Fitting a minibinder to a DUF1364 protein

A phenylalanine sits in a loop of our target, a DUF1364 domain-containing protein from Rhodobacterales, and the first helix of a 64-residue, three-helix minibinder lies against its ring.

The target sequence: MEAYRPHMNVKMRSEKVTDHAKGQPCTIRIASFVPGRQCSGQDTTVFTHFGGPTKGTSTKVSDFDGGFGCAVCHSIIDGPDKKAREYLFERYPAAVENRMRLSVSETLSILFRDGIITVDGAEIVGKL

The starting binder: SNYLYKIYKYLIAVLEQLVAKKKPKGLKKAIELFLKYHKAMFTDEKAQNEFVKEMDKIAKKYLN

Predicted complex (target, then binder):
């Protein structure tokens, strides 16, 4: 880390990456931590951005920092289910963070396996 | 945030720069390195340190 400092000035955004979420398994899988919730079917999967603490400041988030989320997991992490989100981050903050990191890994594995991210095909997104 | 979260943010920054500078071989190596270490890094500080060391080599080689 000391050799390179983090830079978030350039955000990778690709419609090929986010569109590939359709029909994929949920890689987030945090819904079951919330009483009365469970992951929905693969037909509900969308790309979910994780964001972090700056999400409410209009800062765009890289597609590298996200995963395939079913409707329920997406609603909790990047959508309107604030009650479930507050419950998870208050009660299971470490487990939720670990699931988001595992989701990035699982999602990247799928994108790499399916040829969406290739050594020659990575897109640069630096414009609005 | 904790050391593991900082490592994750470092990974994302390196991946973004490899794309921006059009370094596809570096991008492949960085992704493969992350996939190799991601599980071990949750519980093993030695794995965290090895990941950072190897990622620094990739960044130095391709982003200099």
């Amino acid at each position: 880390m000391e050799a390179y400092r983090p830079h978030m000035n350039v955000k990778m955004r690709s419609e090929k990456v986010t569109d590939h979420a359709k029909g994929q398994p949920c890689t987030i899988r945090i819904a079951s931590f919330v009483p009365g919730r469970q992951c929905s079917g693969q037909d509900t999967t969308v790309f979910t951005h994780f964001g972090g603490p700056t999400k409410g400041t209009s800062t765009k988030v890289s597609d590298f920092d996200g995963g395939f989320g079913c409707a329920v997991c997406h609603s909790i992490i990047d959508g309107p289910d604030k009650k479930a989100r507050e419950y998870l981050f208050e009660r299971y903050p470490a487990a939720v963070e670990n699931r988001m990191r595992l989701s990035v890994s699982e999602t990247l594995s799928i994108l790499f396996r399916d040829g969406i991210i290739t050594v020659d095909g990575a897109e640069i997104v630096g414009k609005l | 945030s904790n050391y593991l979260y900082k490592i994750y943010k470092y990974l994302i920054a390196v991946l973004e720069q490899l794309v921006a500078k059009k370094k596809p071989k570096g991008l492949k190596k960085a992704i493969e390195l992350f996939l190799k270490y991601h599980k071990a890094m949750f519980t093993d500080e030695k794995a965290q340190n090895e990941f950072v060391k190897e990622m620094d080599k990739i960044a130095k080689k391709y982003l200099n």

Every structure and outcome here is computed, and none has been confirmed by experiment.

That ring belongs to target Phe64, which meets binder Ile12, Leu15, Glu16 and Val19. The binder's second helix runs along the target helix bearing Ser105, Leu108 and Phe112, while its first and third helices meet the target's N-terminal loop. Each round alters the parent sequence, meaning the best design so far.

Round one changes binder lysine 23 to glutamine and asparagine 64 to serine, and affinity is predicted to increase. Both are loop positions. Gln23 grazes target Val119 where lysine had no lasting partner, while Ser64 gives up a faint contact with target Tyr4. Elsewhere, binder Leu27 gains target Phe64 and binder Ile31 gains target Ile117. Neither substitution can be credited alone, and both enter the parent sequence.

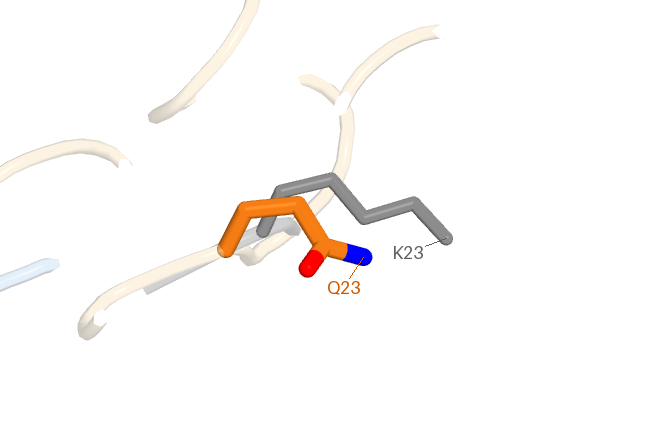
Lysine 23 to glutamine, old side chain gray and new orange, with no target residue (otherwise blue) near enough to draw. Throughout, dashed lines are the polar contacts of just the one model drawn; the text follows the consensus of the predictions, so the two can differ.

In round two, the tyrosine 10 to isoleucine variant loses predicted affinity. Either side chain reaches from the first helix to target Met1 and Tyr4, though binder Leu27 now slips off target Phe64. A broad aromatic ring may cover the N-terminal loop better than a short, branched chain. Tyrosine stays.

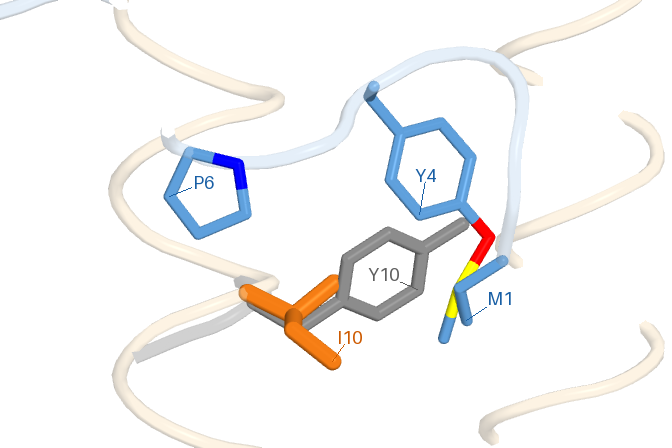
Tyrosine 10 to isoleucine, with target Met1, Tyr4 and Pro6.

For round three, asparagine 2 to aspartate plus glutamine 17 to lysine, computed binding is far lower. Position 2 has no stable target contact either way. Further along the first helix, Gln17 rests on target Tyr4 and Met8, and Lys17 keeps neither. That casts suspicion on the lysine, though this round cannot separate the two. Both are dropped.

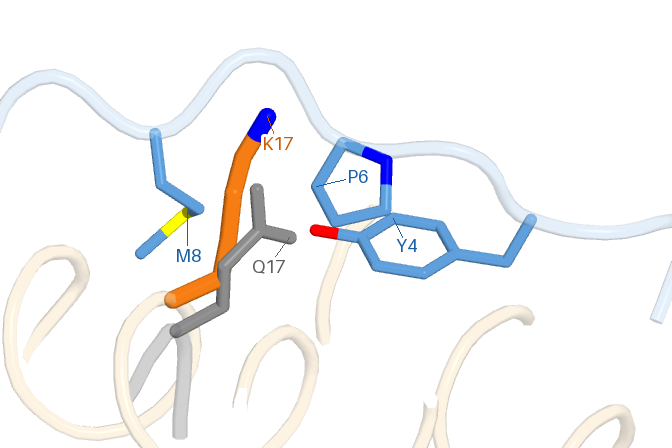
Glutamine 17 to lysine, with target Tyr4, Pro6 and Met8.

With leucine 15 to lysine in round four, the binder is expected to grip far worse. Leu15 presses against target Phe64 from the first helix, whereas the variant cannot be placed reliably. Burying a charge where a hydrophobic side chain sat is the likely cost, and leucine remains.

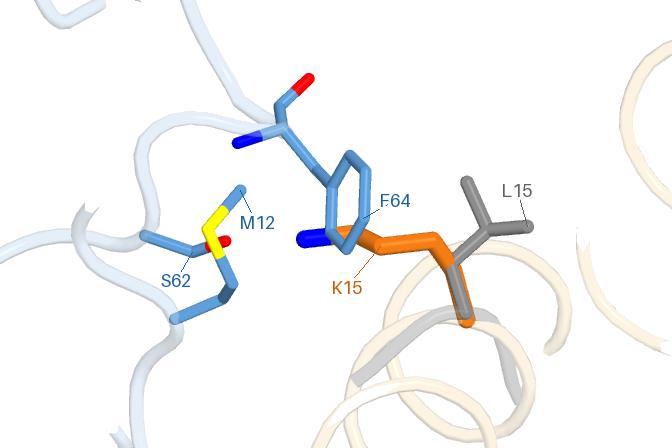
Leucine 15 to lysine, overlaid on the earlier pose beside target Met12, Ser62 and Phe64.

Under round five's substitution, leucine 27 to tyrosine, modelled binding is much worse. Leu27, in the second helix, bridges target Phe64 and Ile117. No trustworthy arrangement emerges with tyrosine, perhaps because its rigid ring and polar hydroxyl fit this oily space poorly. The parent sequence stands.

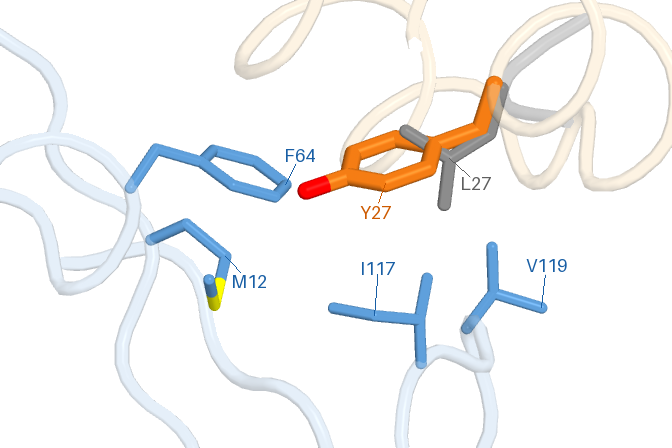
Leucine 27 to tyrosine, overlaid on the earlier pose beside target Met12, Phe64, Ile117 and Val119.

Round six tries leucine 4 to methionine, and predicted binding drops. Leu4, early in the first helix, only brushes target Arg101, and methionine loses even that. The salt bridge from binder Lys9 to target Asp65 also disappears, as does packing between binder Ala20 and target Ile124, so the cost may be indirect. Leucine is retained.

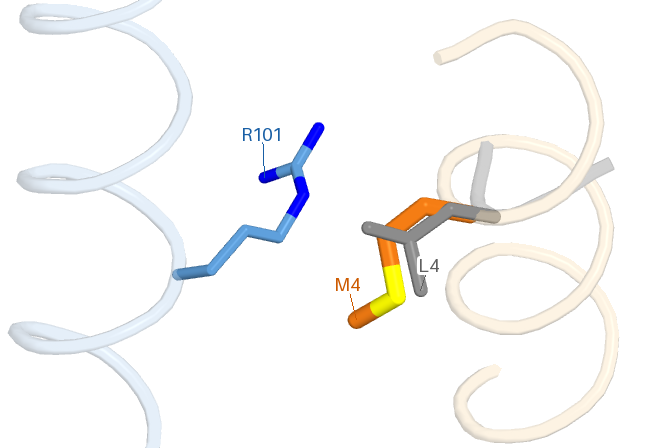
Leucine 4 to methionine, with target Arg101.

When round seven changes glutamine 17 to asparagine, affinity is expected to increase. Glutamine lay against target Tyr4 and Met8, while asparagine lies against target Pro6 and Met8 and hydrogen-bonds to the Met8 backbone. Being one carbon shorter seems to put the amide where the loop's main chain can use it. Binder Ala20 also picks up target Met8. Asn17 joins the parent sequence.

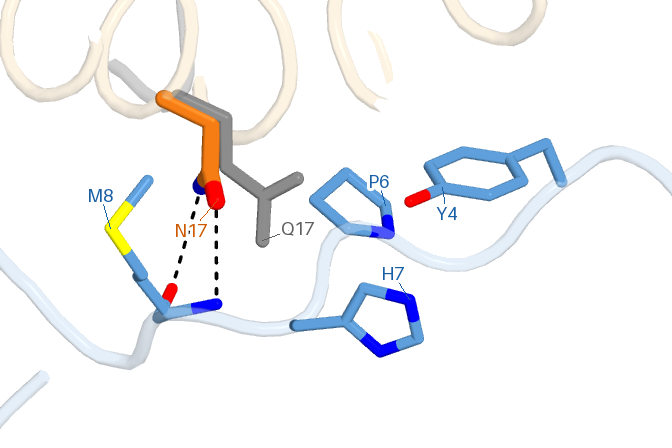
Glutamine 17 to asparagine, with target Tyr4, Pro6, His7 and Met8.

Round eight's leucine 63 to proline variant loses computed affinity. Leu63, at the end of the third helix, leans on target Tyr4 and hydrogen-bonds to it through the binder backbone. Proline hardly reaches Tyr4, and binder Asn17 loses its bond to target Met8. Proline lacks a backbone NH and may distort the helix end. It is discarded.

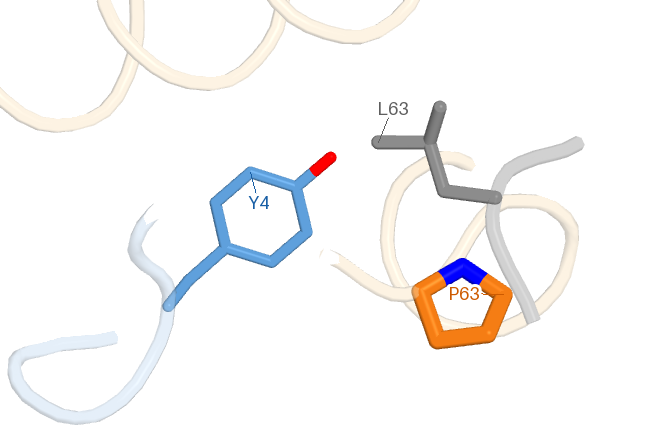
Leucine 63 to proline beside target Tyr4, with the old binder overlaid on the new pose.

For isoleucine 31 to alanine, in round nine, predicted binding is far higher. Ile31, in the second helix, touches target Phe112 and Ile117, and alanine keeps only Phe112. Meanwhile binder Tyr8 moves its hydrogen bond from target Asp65 to Ser105, and binder Ile12 gains target Asp65. A smaller side chain plausibly lets the helices settle more comfortably around the target's bulky ring, and alanine also favors helix formation. Ala31 is carried forward.

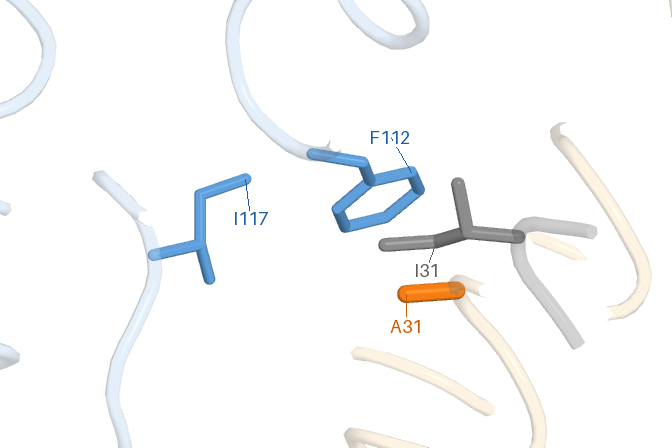
Isoleucine 31 to alanine, with target Phe112 and Ile117.

With leucine 11 to arginine in round ten, the modelled grip is much weaker. Leu11, in the first helix, merely skims target Leu108, yet the arginine variant has no dependable placement. A long, charged side chain may disturb hydrophobic packing within the binder or against the target. Leucine stays.

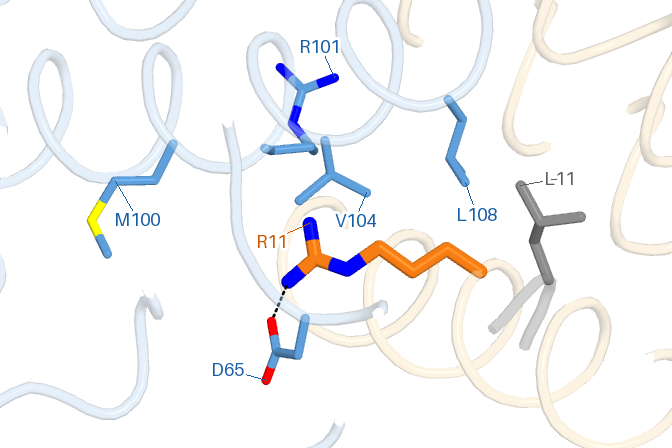
Leucine 11 to arginine, with target Asp65, Met100, Arg101, Val104 and Leu108.

Under leucine 18 to methionine, in round eleven, predicted binding is far worse. This first-helix leucine makes only glancing contact with target Val119, and where the variant sits is uncertain. The contacts do not explain so large a loss from so mild a substitution, which is set aside.

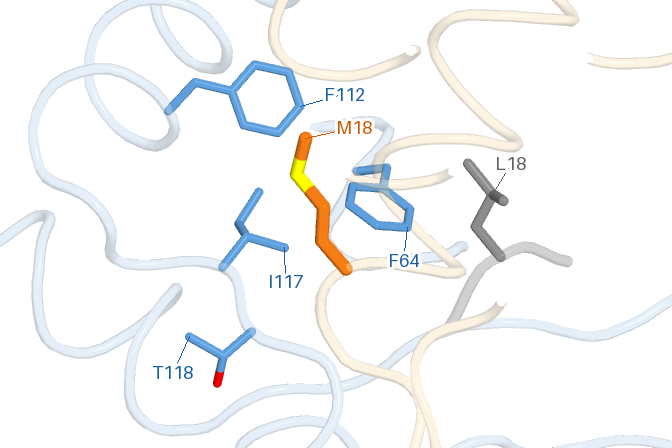
Leucine 18 to methionine, overlaid on the earlier pose beside target Phe64, Phe112, Ile117 and Thr118.

Round twelve tries lysine 6 to methionine, and computed binding holds about steady. The lysine just reaches target Met1 from the first helix, while methionine finds no regular partner. Contacts along the target's N-terminal loop reshuffle, with gains perhaps offsetting losses. The parent sequence keeps lysine.

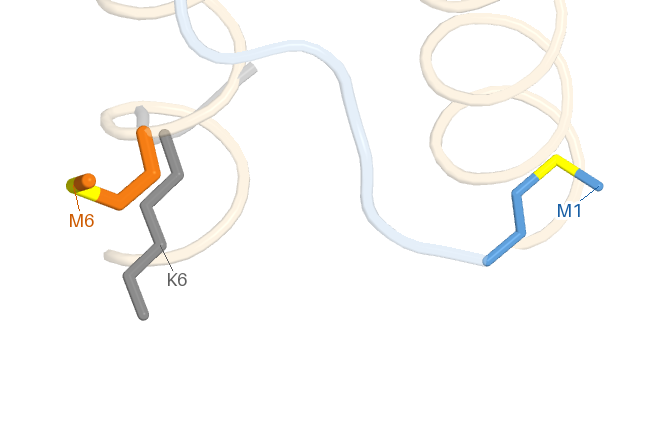
Lysine 6 to methionine, with target Met1.

When round thirteen changes leucine 11 to tyrosine, affinity is expected to fall sharply. Both side chains only graze target Leu108, but binder Tyr8 loses its hydrogen bond and packing with target Ser105. Together with the arginine result, this suggests position 11 has little room for larger, more polar residues. Leucine remains.

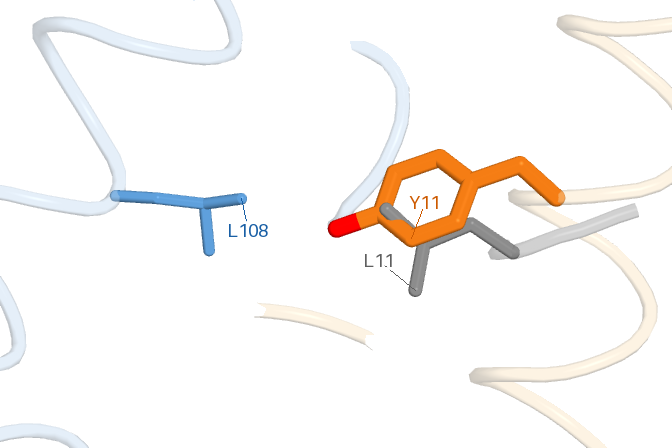
Leucine 11 to tyrosine, with target Leu108.

Round fourteen's variant, tyrosine 10 to phenylalanine with phenylalanine 34 to valine, loses a great deal of predicted affinity. In the parent sequence, Tyr10 hydrogen-bonds to the backbone of target Tyr4, and Phe34 spreads from the second helix over target Ser105, Leu108, Ser109 and Phe112. The variant yields no reliable complex. The missing hydroxyl, the missing ring or both could be responsible, and neither substitution is kept.

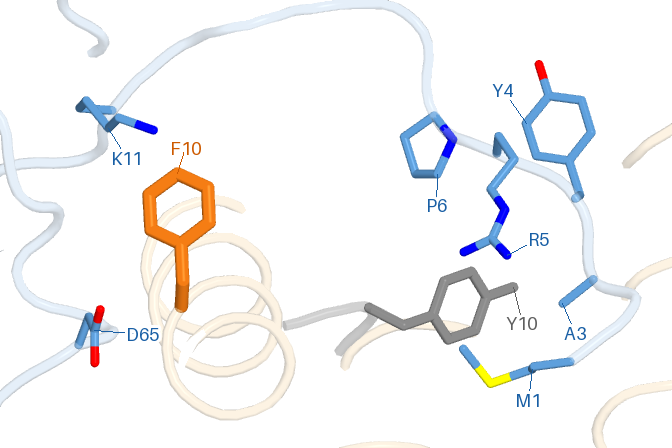
Tyrosine 10 to phenylalanine, overlaid on the earlier pose beside target residues including Met1, Ala3, Tyr4 and Pro6.

For phenylalanine 34 to leucine, in round fifteen, modelled binding is far lower. Leucine holds on to target Leu108 and Phe112 but loses Ser105 and Ser109. Hydrophobic character alone appears insufficient without the ring's reach, which could also apply to the still smaller valine. Phenylalanine stays.

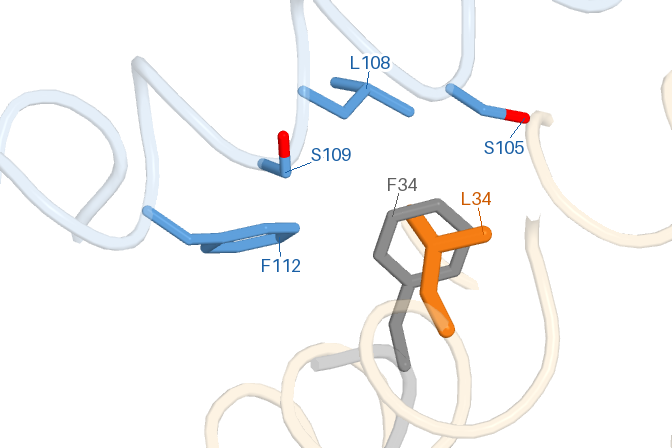
Phenylalanine 34 to leucine, with target Ser105, Leu108, Ser109 and Phe112.

With asparagine 17 to lysine in round sixteen, the binder is predicted to grip far worse. Asn17 nestles against target Pro6 and Met8 and bonds to the latter's backbone, while the lysine variant cannot be positioned with confidence. As round three hinted, a long, charged chain seems a poor replacement for a neutral amide here. Asparagine is retained.

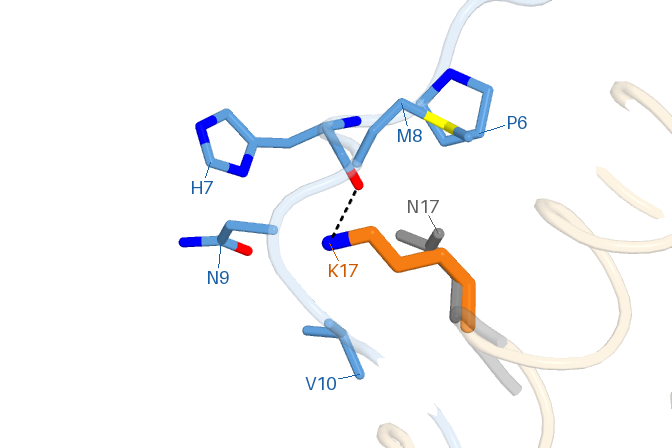
Asparagine 17 to lysine, with target Pro6, His7, Met8, Asn9 and Val10.

The best design is the one from round nine, with far better predicted binding than the start. It carries glutamine 17 to asparagine, lysine 23 to glutamine, isoleucine 31 to alanine and asparagine 64 to serine.

Its sequence: SNYLYKIYKYLIAVLENLVAKKQPKGLKKAAELFLKYHKAMFTDEKAQNEFVKEMDKIAKKYLS

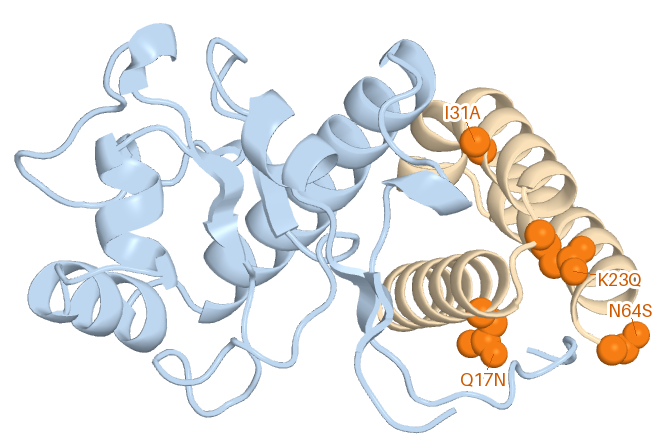
The final complex, target pale blue and binder pale orange, with side chains that differ from the start as orange spheres.

The predictions favor a binder that covers target Phe64, Phe112 and Ile117 with well-sized hydrophobic side chains: leucines at 15 and 27, a small alanine at 31, and a full aromatic ring at 34 to span the target helix. Binder Ile12, Glu16 and Val19 also surround target Phe64, and binder Tyr8 and His38 hydrogen-bond to target Ser105, though none of these is varied here. Along the target's N-terminal loop, the favored residues combine packing with hydrogen bonds involving the backbone: tyrosine at 10, asparagine at 17 and leucine at 63.

The same predictions argue against lysine at 15 or 17, tyrosine at 27, a smaller side chain at 34 and proline at 63. They also favor keeping the binder's leucines at 4, 11 and 18, a reminder that a residue can scarcely meet the target and still be costly to replace.